The target was a bacterial N-acetyltransferase domain-containing protein.

Target sequence: MNDPGNWRVLAYRPADRAAVRWICAETGFLGEPQEKVVLDREVFADMWSAYWTDREPESGFVAECEGRVVGYLLGCVDTDRYERVFNQEMARPLLWKALRRGFFLRGKNPGYIYRMVRSLRRGEFKAPMRAIKHEYPAHLHMNIAPPEFRGRGLGQALLRAYLDYLRARGVKGLHLGTTSHNQQAVPFYLAAGFQEIFRSRITCYDHAVPDPPVYLLYFGMKL

Starting minibinder: LKVDFKGMPGFTEEEKKEIEEIIAEVYLALIDFIEASLMDDEGMSEEEKAKETRELKIAKFGPEV

Folding the sequences together gives this model.
Amino acid sequence: MNDPGNWRVLAYRPADRAAVRWICAETGFLGEPQEKVVLDREVFADMWSAYWTDREPESGFVAECEGRVVGYLLGCVDTDRYERVFNQEMARPLLWKALRRGFFLRGKNPGYIYRMVRSLRRGEFKAPMRAIKHEYPAHLHMNIAPPEFRGRGLGQALLRAYLDYLRARGVKGLHLGTTSHNQQAVPFYLAAGFQEIFRSRITCYDHAVPDPPVYLLYFGMKL
Amino acid sequence: LKVDFKGMPGFTEEEKKEIEEIIAEVYLALIDFIEASLMDDEGMSEEEKAKETRELKIAKFGPEV
């Protein structure tokens, strides 16, 4: 049995792409496998990992234990650039892939889409993103799987590597999004020097997490 | 578009109608987005645009006879 405490942090490598996509899907529902609420790992991983692994790999880091990638931090130094590249170059191919794979009719996905649209129409995702990006232009996504590697310093080490990377480039701030369901995230990011900069009640997961209520949270740190 | 509700318990009949309406709206909106994006893509050859236009017509209207 491998020792979960025997790990290291590395810069992301193209060979890590499949492992990052797998972890993304395995943690895609509030730290649990995405299949609890939505199907199709390829579509999910394209949405939540492909920009970072394919268009900004230099800003990414992985945690590795004995040759196995067990966690990642996908960074982005300029959120405006992410939005331009995604919207102009990646959104159309992704939407075509989703259409061709029957994503909108596959299994539980119509219910997932309905709940997301309902949350959107209720205004639950209206973070002040222009102001956030102005003050905190970079961002990150961080996930660790399997569960036995969580709480062992991997997140701190991944974050340290990324913050050093950002400071070396003169980046003035970064933000991240998480949910209140991830009860370890708030104390972790506060201890690391982040502050909560936005919160919103989101109802799209109430069927899967009826109690306590789920909030979307943004955290920011000036560098 | 027909949604299969066998794997999705807990929706009222009213909600099921709303789901079918929303899925149809999303599907057509995404097709319209792809069409608009294709028209603006200066990096594609005319042959590539023609191929994608045919595929999009099939997605929207079904195969040509």

All structures and effects on binding described here were inferred from computational predictions, not measured.

## Step 1: Position 55

Changing E to D at binder position 55 was expected to weaken the complex. E55, in the second helix, lay against the target's W96 and formed a salt bridge with its R100. Aspartate keeps the charge but is one methylene shorter, so it may have fallen short of those partners, although the variant could not be placed reliably. The starting design remained the template, the best design so far and the base for the next substitution.

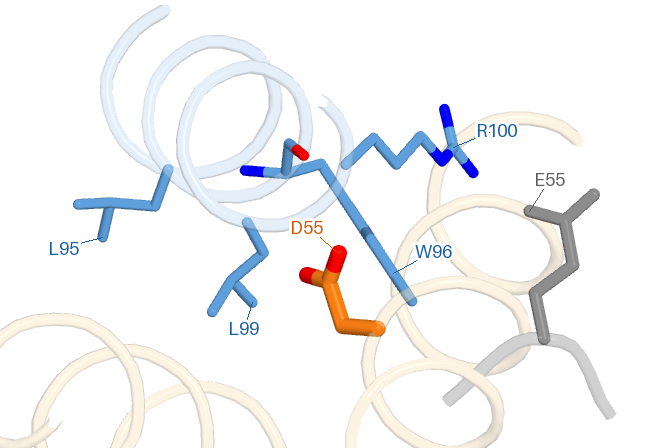
E to D at position 55 overlaid on the template's pose, with the old side chain gray, the new one orange and target L95, W96, L99 and R100 blue. These views use one predicted model apiece and draw its polar contacts as dashes; a bond that most other predictions lack is treated as absent in the text.

## Step 2: Position 4

For the variant with D to N at position 4, predicted binding stayed about the same. Both side chains only grazed target G107 from a binder loop, so the charge there seemed to matter little. The template kept D4.

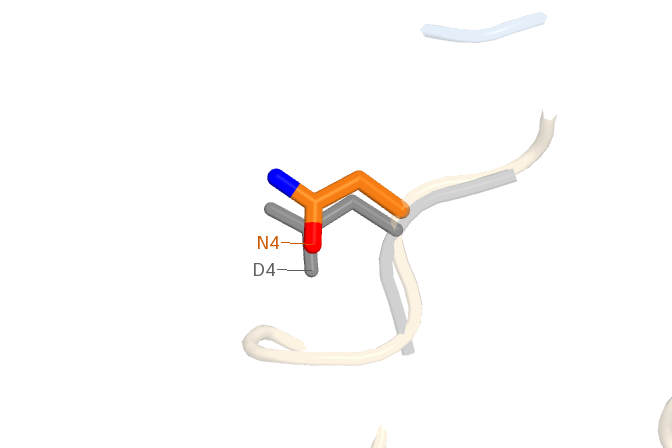
D to N at position 4, with no target residue near enough to draw.

## Step 3: Positions 22 and 33

For modelled binding, I to F at position 22 with F to Y at position 33 was detrimental. In the binder's first helix, I22 had rested on target Y114 and V117, and F33 on target A91 and L95. Both substitutions added bulk at existing contacts, but the variant's placement was uncertain and neither could be blamed alone. The pair was dropped.

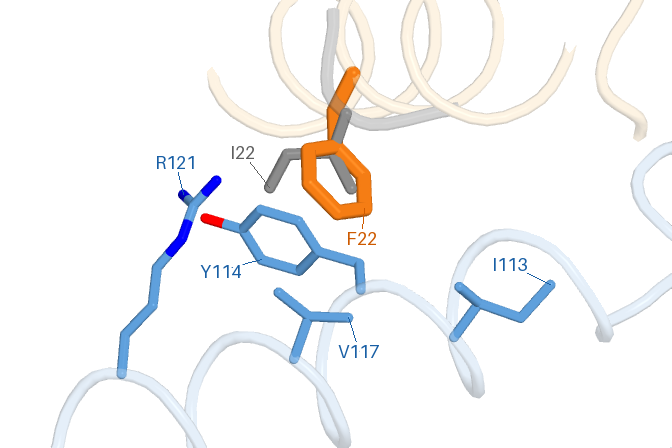
I to F at position 22, beside target I113, Y114, V117 and R121.

## Step 4: Position 27

On this prediction, Y to F at position 27 would make binding weaker. Y27, in the first helix, had leaned on target L99, and the variant gave no dependable binding geometry. Phenylalanine lacks only the hydroxyl, which had shown no hydrogen bond to the target, so the contacts did not explain the loss. Y27 stayed.

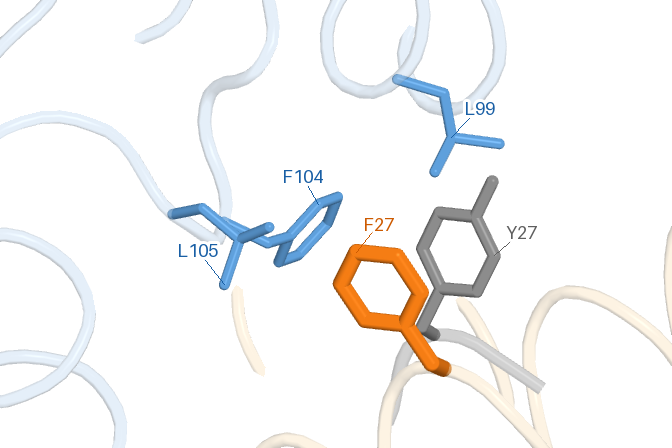
Y to F at position 27, near target L99, F104 and L105.

## Step 5: Positions 15 and 33

With E to Y at position 15 and F to M at position 33, computed binding came out weaker than for the template. E15, in the first helix, had only brushed target Y114 and R118, while F33 covered target A91 and L95. Losing a charge near an arginine or trading a rigid ring for a flexible chain could each have hurt, but the modelled complex was too uncertain to interpret. Neither was kept.

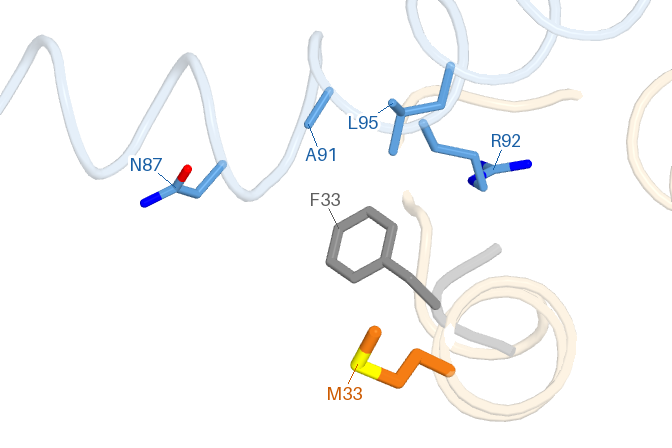
F to M at position 33 overlaid on the template's pose, with target N87, A91, R92 and L95.

## Step 6: Positions 3 and 22

Together, V to K at position 3 and I to V at position 22 were expected to weaken the complex. The first put a charge where the binder's loop met target P110, and the second trimmed a side chain lying on target Y114 and V117. Either might have cost nonpolar contact, though no reliable pose emerged to show it. The template was unchanged.

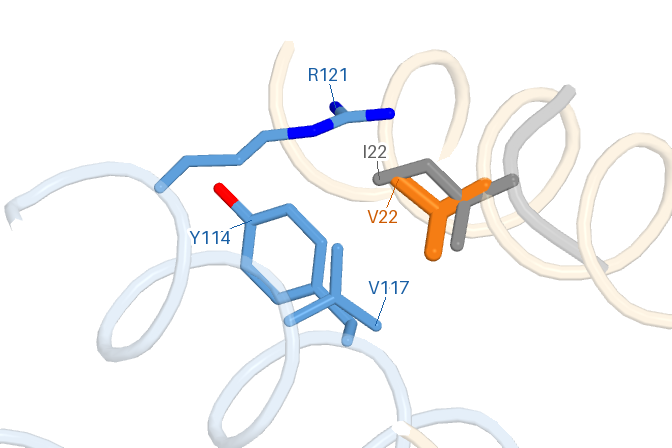
I to V at position 22, with target Y114, V117 and R121.

## Step 7: Positions 19 and 30

For the variant with I to V at position 19 and L to T at position 30, predicted binding improved greatly. Both sat in the first helix. V19 retained the contacts with target P110 and Y114, while T30 kept target L95 and F104 and added L99. Elsewhere, binder E18, V26 and Y27 gained packing against target Y114, I113 and F104, respectively.

The smaller, beta-branched side chains may have let the helix settle more closely along this hydrophobic surface, although their separate shares were unknown. This variant became the template.

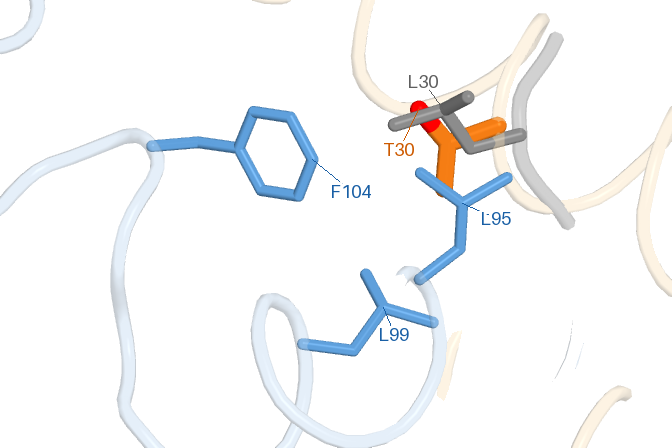
L to T at position 30, among target L95, L99 and F104.

## Step 8: Position 30

For predicted binding, T to N at position 30 was strongly detrimental. T30 had nestled among target L95, L99 and F104, whereas the asparagine variant could not be positioned with confidence. Threonine, like the earlier leucine, offers a methyl-bearing surface; asparagine ends in a polar amide that probably found no partner in this greasy patch. T30 stayed.

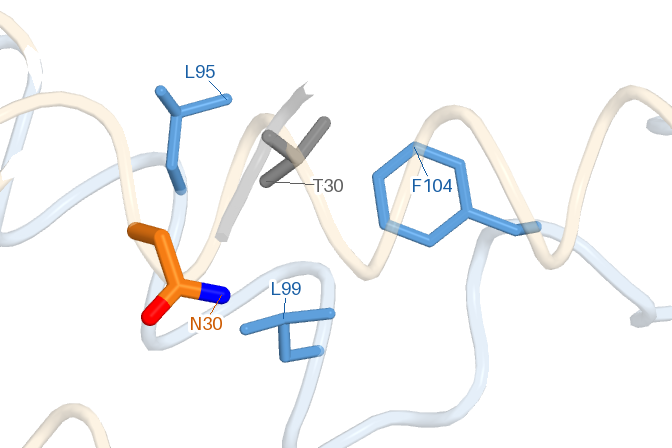
T to N at position 30 overlaid on the template's pose, with target L95, L99 and F104.

## Step 9: Position 38

According to the prediction, L to A at position 38 would make binding weaker. Both residues only skimmed target R92 from the first helix, but the binder shifted. Its Y27 lost target F104, and its E52 lost both packing and a hydrogen bond with target W96, while its L56 picked up target L95. The cost therefore seemed indirect, and the template kept L38.

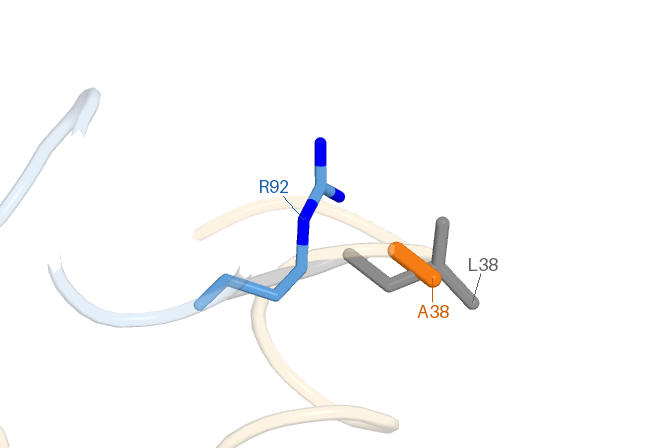
L to A at position 38, next to target R92.

## Step 10: Positions 34 and 52

With I to L at position 34 and E to Q at position 52, modelled binding came out about equal to the template's. L34 met the same target residues as isoleucine: R92, L95 and W96. Q52, in the second helix, still touched target W96 but lost the hydrogen bond to it and the salt bridge to target R92.

Binder F33 exchanged target A91 for R92, while binder V26 and T30 lost target I113 and L99, respectively. The contacts did not reveal why these losses cost so little. Neither substitution was carried forward.

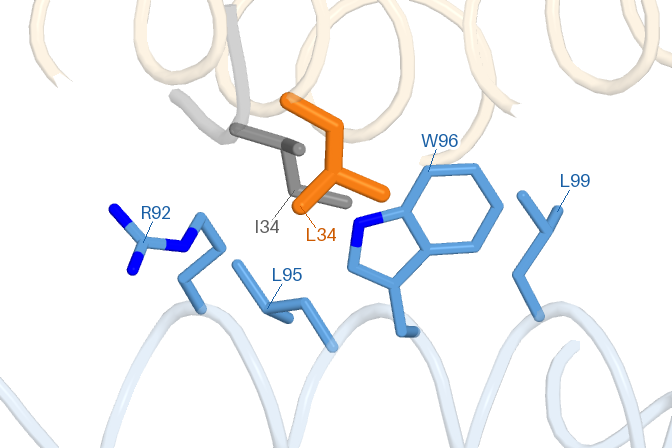
I to L at position 34, with target R92, L95, W96 and L99.

## Step 11: Position 33

On its own, F to Y at position 33 was expected to leave the complex about as stable as before. The ring still covered target A91 and L95, and the hydroxyl added a hydrogen bond to the backbone of target N87. That bond may only have repaid the cost of taking the hydroxyl out of water. The result cast suspicion on F22 in step 3, though the template had changed since then. F33 was retained.

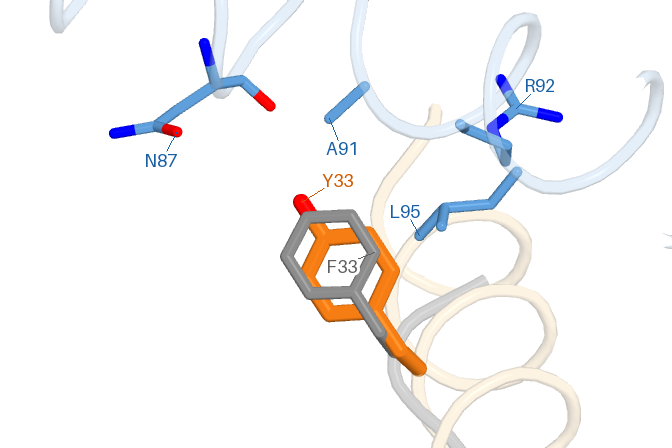
F to Y at position 33, with target N87, A91, R92 and L95.

## Step 12: Positions 18 and 27

For the variant with E to D at position 18 and Y to H at position 27, predicted binding was essentially unchanged. D18 still lay against target Y114 but lost the hydrogen bond, and H27 made only glancing contact with target L99 and F104. This template apparently tolerated looser contact at both first-helix sites. The pair was not adopted.

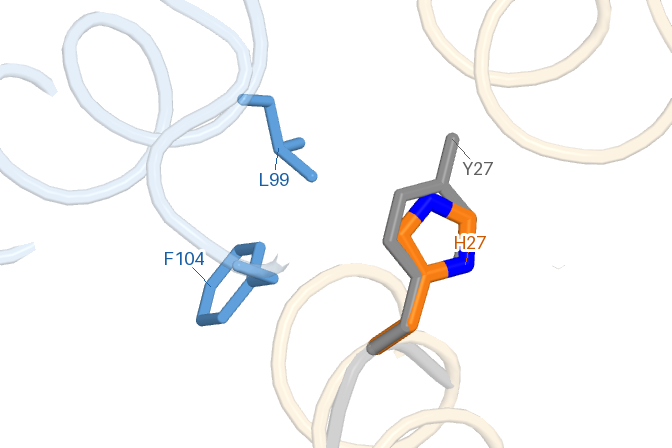
Y to H at position 27, near target L99 and F104.

## Step 13: Position 18

For computed binding, E to D at position 18 alone was neutral. The shorter acid again stayed against target Y114 without hydrogen bonding to it, suggesting that this bond contributed little. The template kept E18.

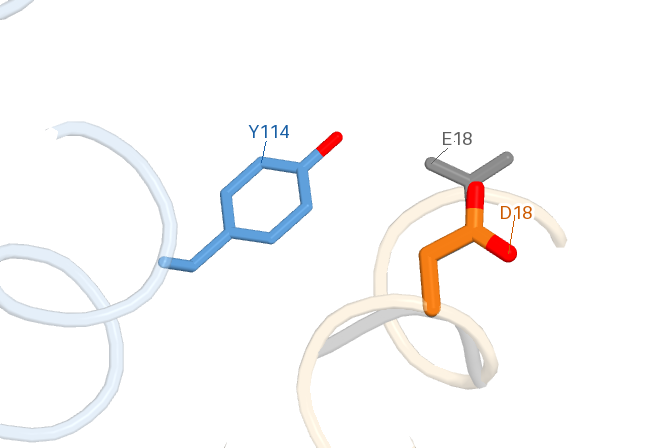
E to D at position 18, beside target Y114.

## Step 14: Position 38

On this prediction, L to I at position 38 would make binding stronger. Where leucine had hardly reached target R92, isoleucine packed against it, and neighbouring binder S37 gained a backbone hydrogen bond to the same arginine. Branching nearer the backbone probably put nonpolar bulk where R92 could use it, something alanine could not supply either. This variant became the template.

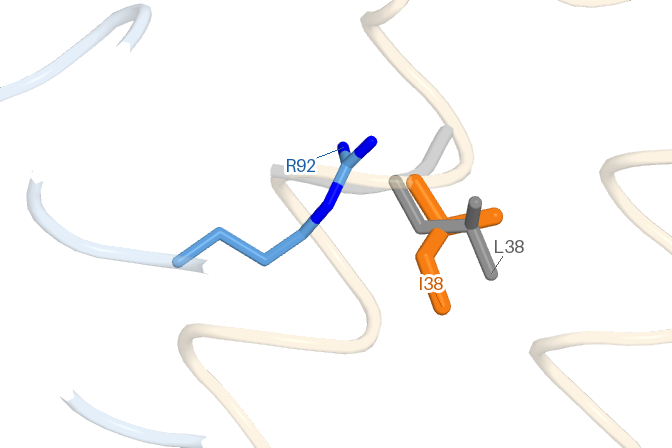
L to I at position 38, next to target R92.

## Step 15: Position 7

With G to E at position 7, predicted binding came out level with the template's. The loop glycine had made no consistent contact, whereas glutamate reached target G107. A glycine offers little surface and no opposite charge, which may be why the added contact made no clear difference. G7 stayed.

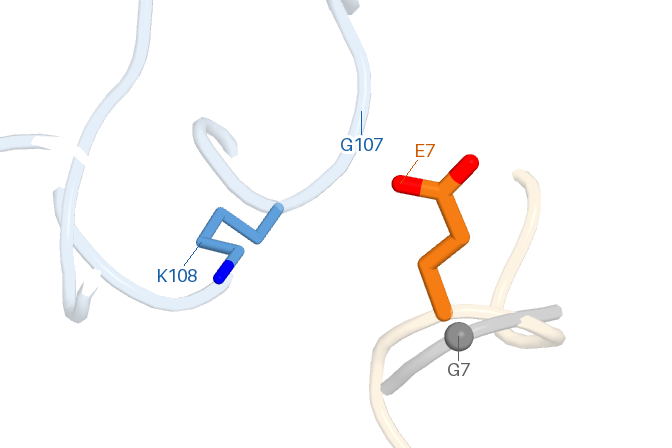
G to E at position 7, near target G107 and K108.

## Step 16: Position 27

Changing Y to R at position 27 was expected to leave binding much as it was. Arginine preserved the contacts with target L99 and F104, plausibly through its aliphatic stem. Binder I23 gained target F104, and binder I31 gained target L99 as T30 lost it. Binder E52 moved its salt bridge from target R92 to R100 and stopped packing against target W96. Gains and losses seemed to cancel, and Y27 was kept.

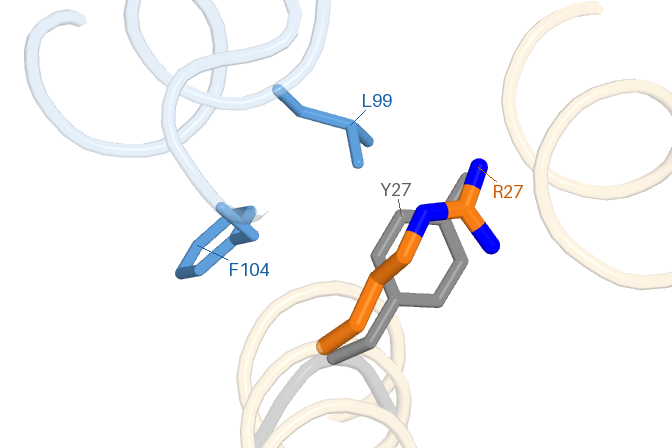
Y to R at position 27, with target L99 and F104.

## The resulting design

The best design was the template from step 14: LKVDFKGMPGFTEEEKKEVEEIIAEVYLATIDFIEASIMDDEGMSEEEKAKETRELKIAKFGPEV

It carried I to V at position 19, L to T at position 30 and L to I at position 38. It was predicted to bind far better than the start, with a confidently modelled interface.

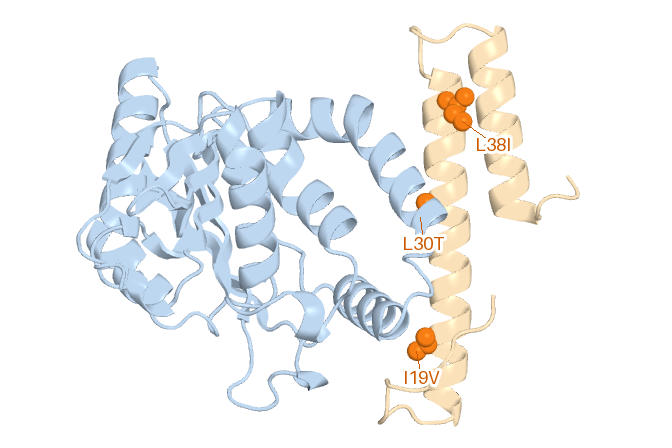
The whole final complex, with the target pale blue, the binder pale orange and the side chains that differ from the start as orange spheres.

## What the predictions favored

The predictions favored a largely nonpolar helix face with compact side chains at key sites. Binder V19, I22, I23 and V26 covered target F104, P110, I113, Y114 and V117, supported by loop residues V3, M8 and F11. Further along, binder Y27, T30, F33 and I34 covered the patch around target L95 and L99. The largest gain came from V19 and T30 together.

Target R92 was best served by branched I38 alongside hydrogen-bonding S37 and acidic D41 and E52. Binder E52, E55 and L56 lay against target W96, and binder E25 paired with target R121. On the later templates, position 27 accepted histidine or arginine, and adding a hydrogen bond at position 33 or removing one at position 18 mattered little.

The predictions argued most strongly against asparagine at binder position 30, then against alanine at 38 and, on the starting design, aspartate at 55 and phenylalanine at 27. Both replacements of I22 fared worse, but each came with a second substitution, so keeping isoleucine there was the cautious choice rather than a demonstrated requirement.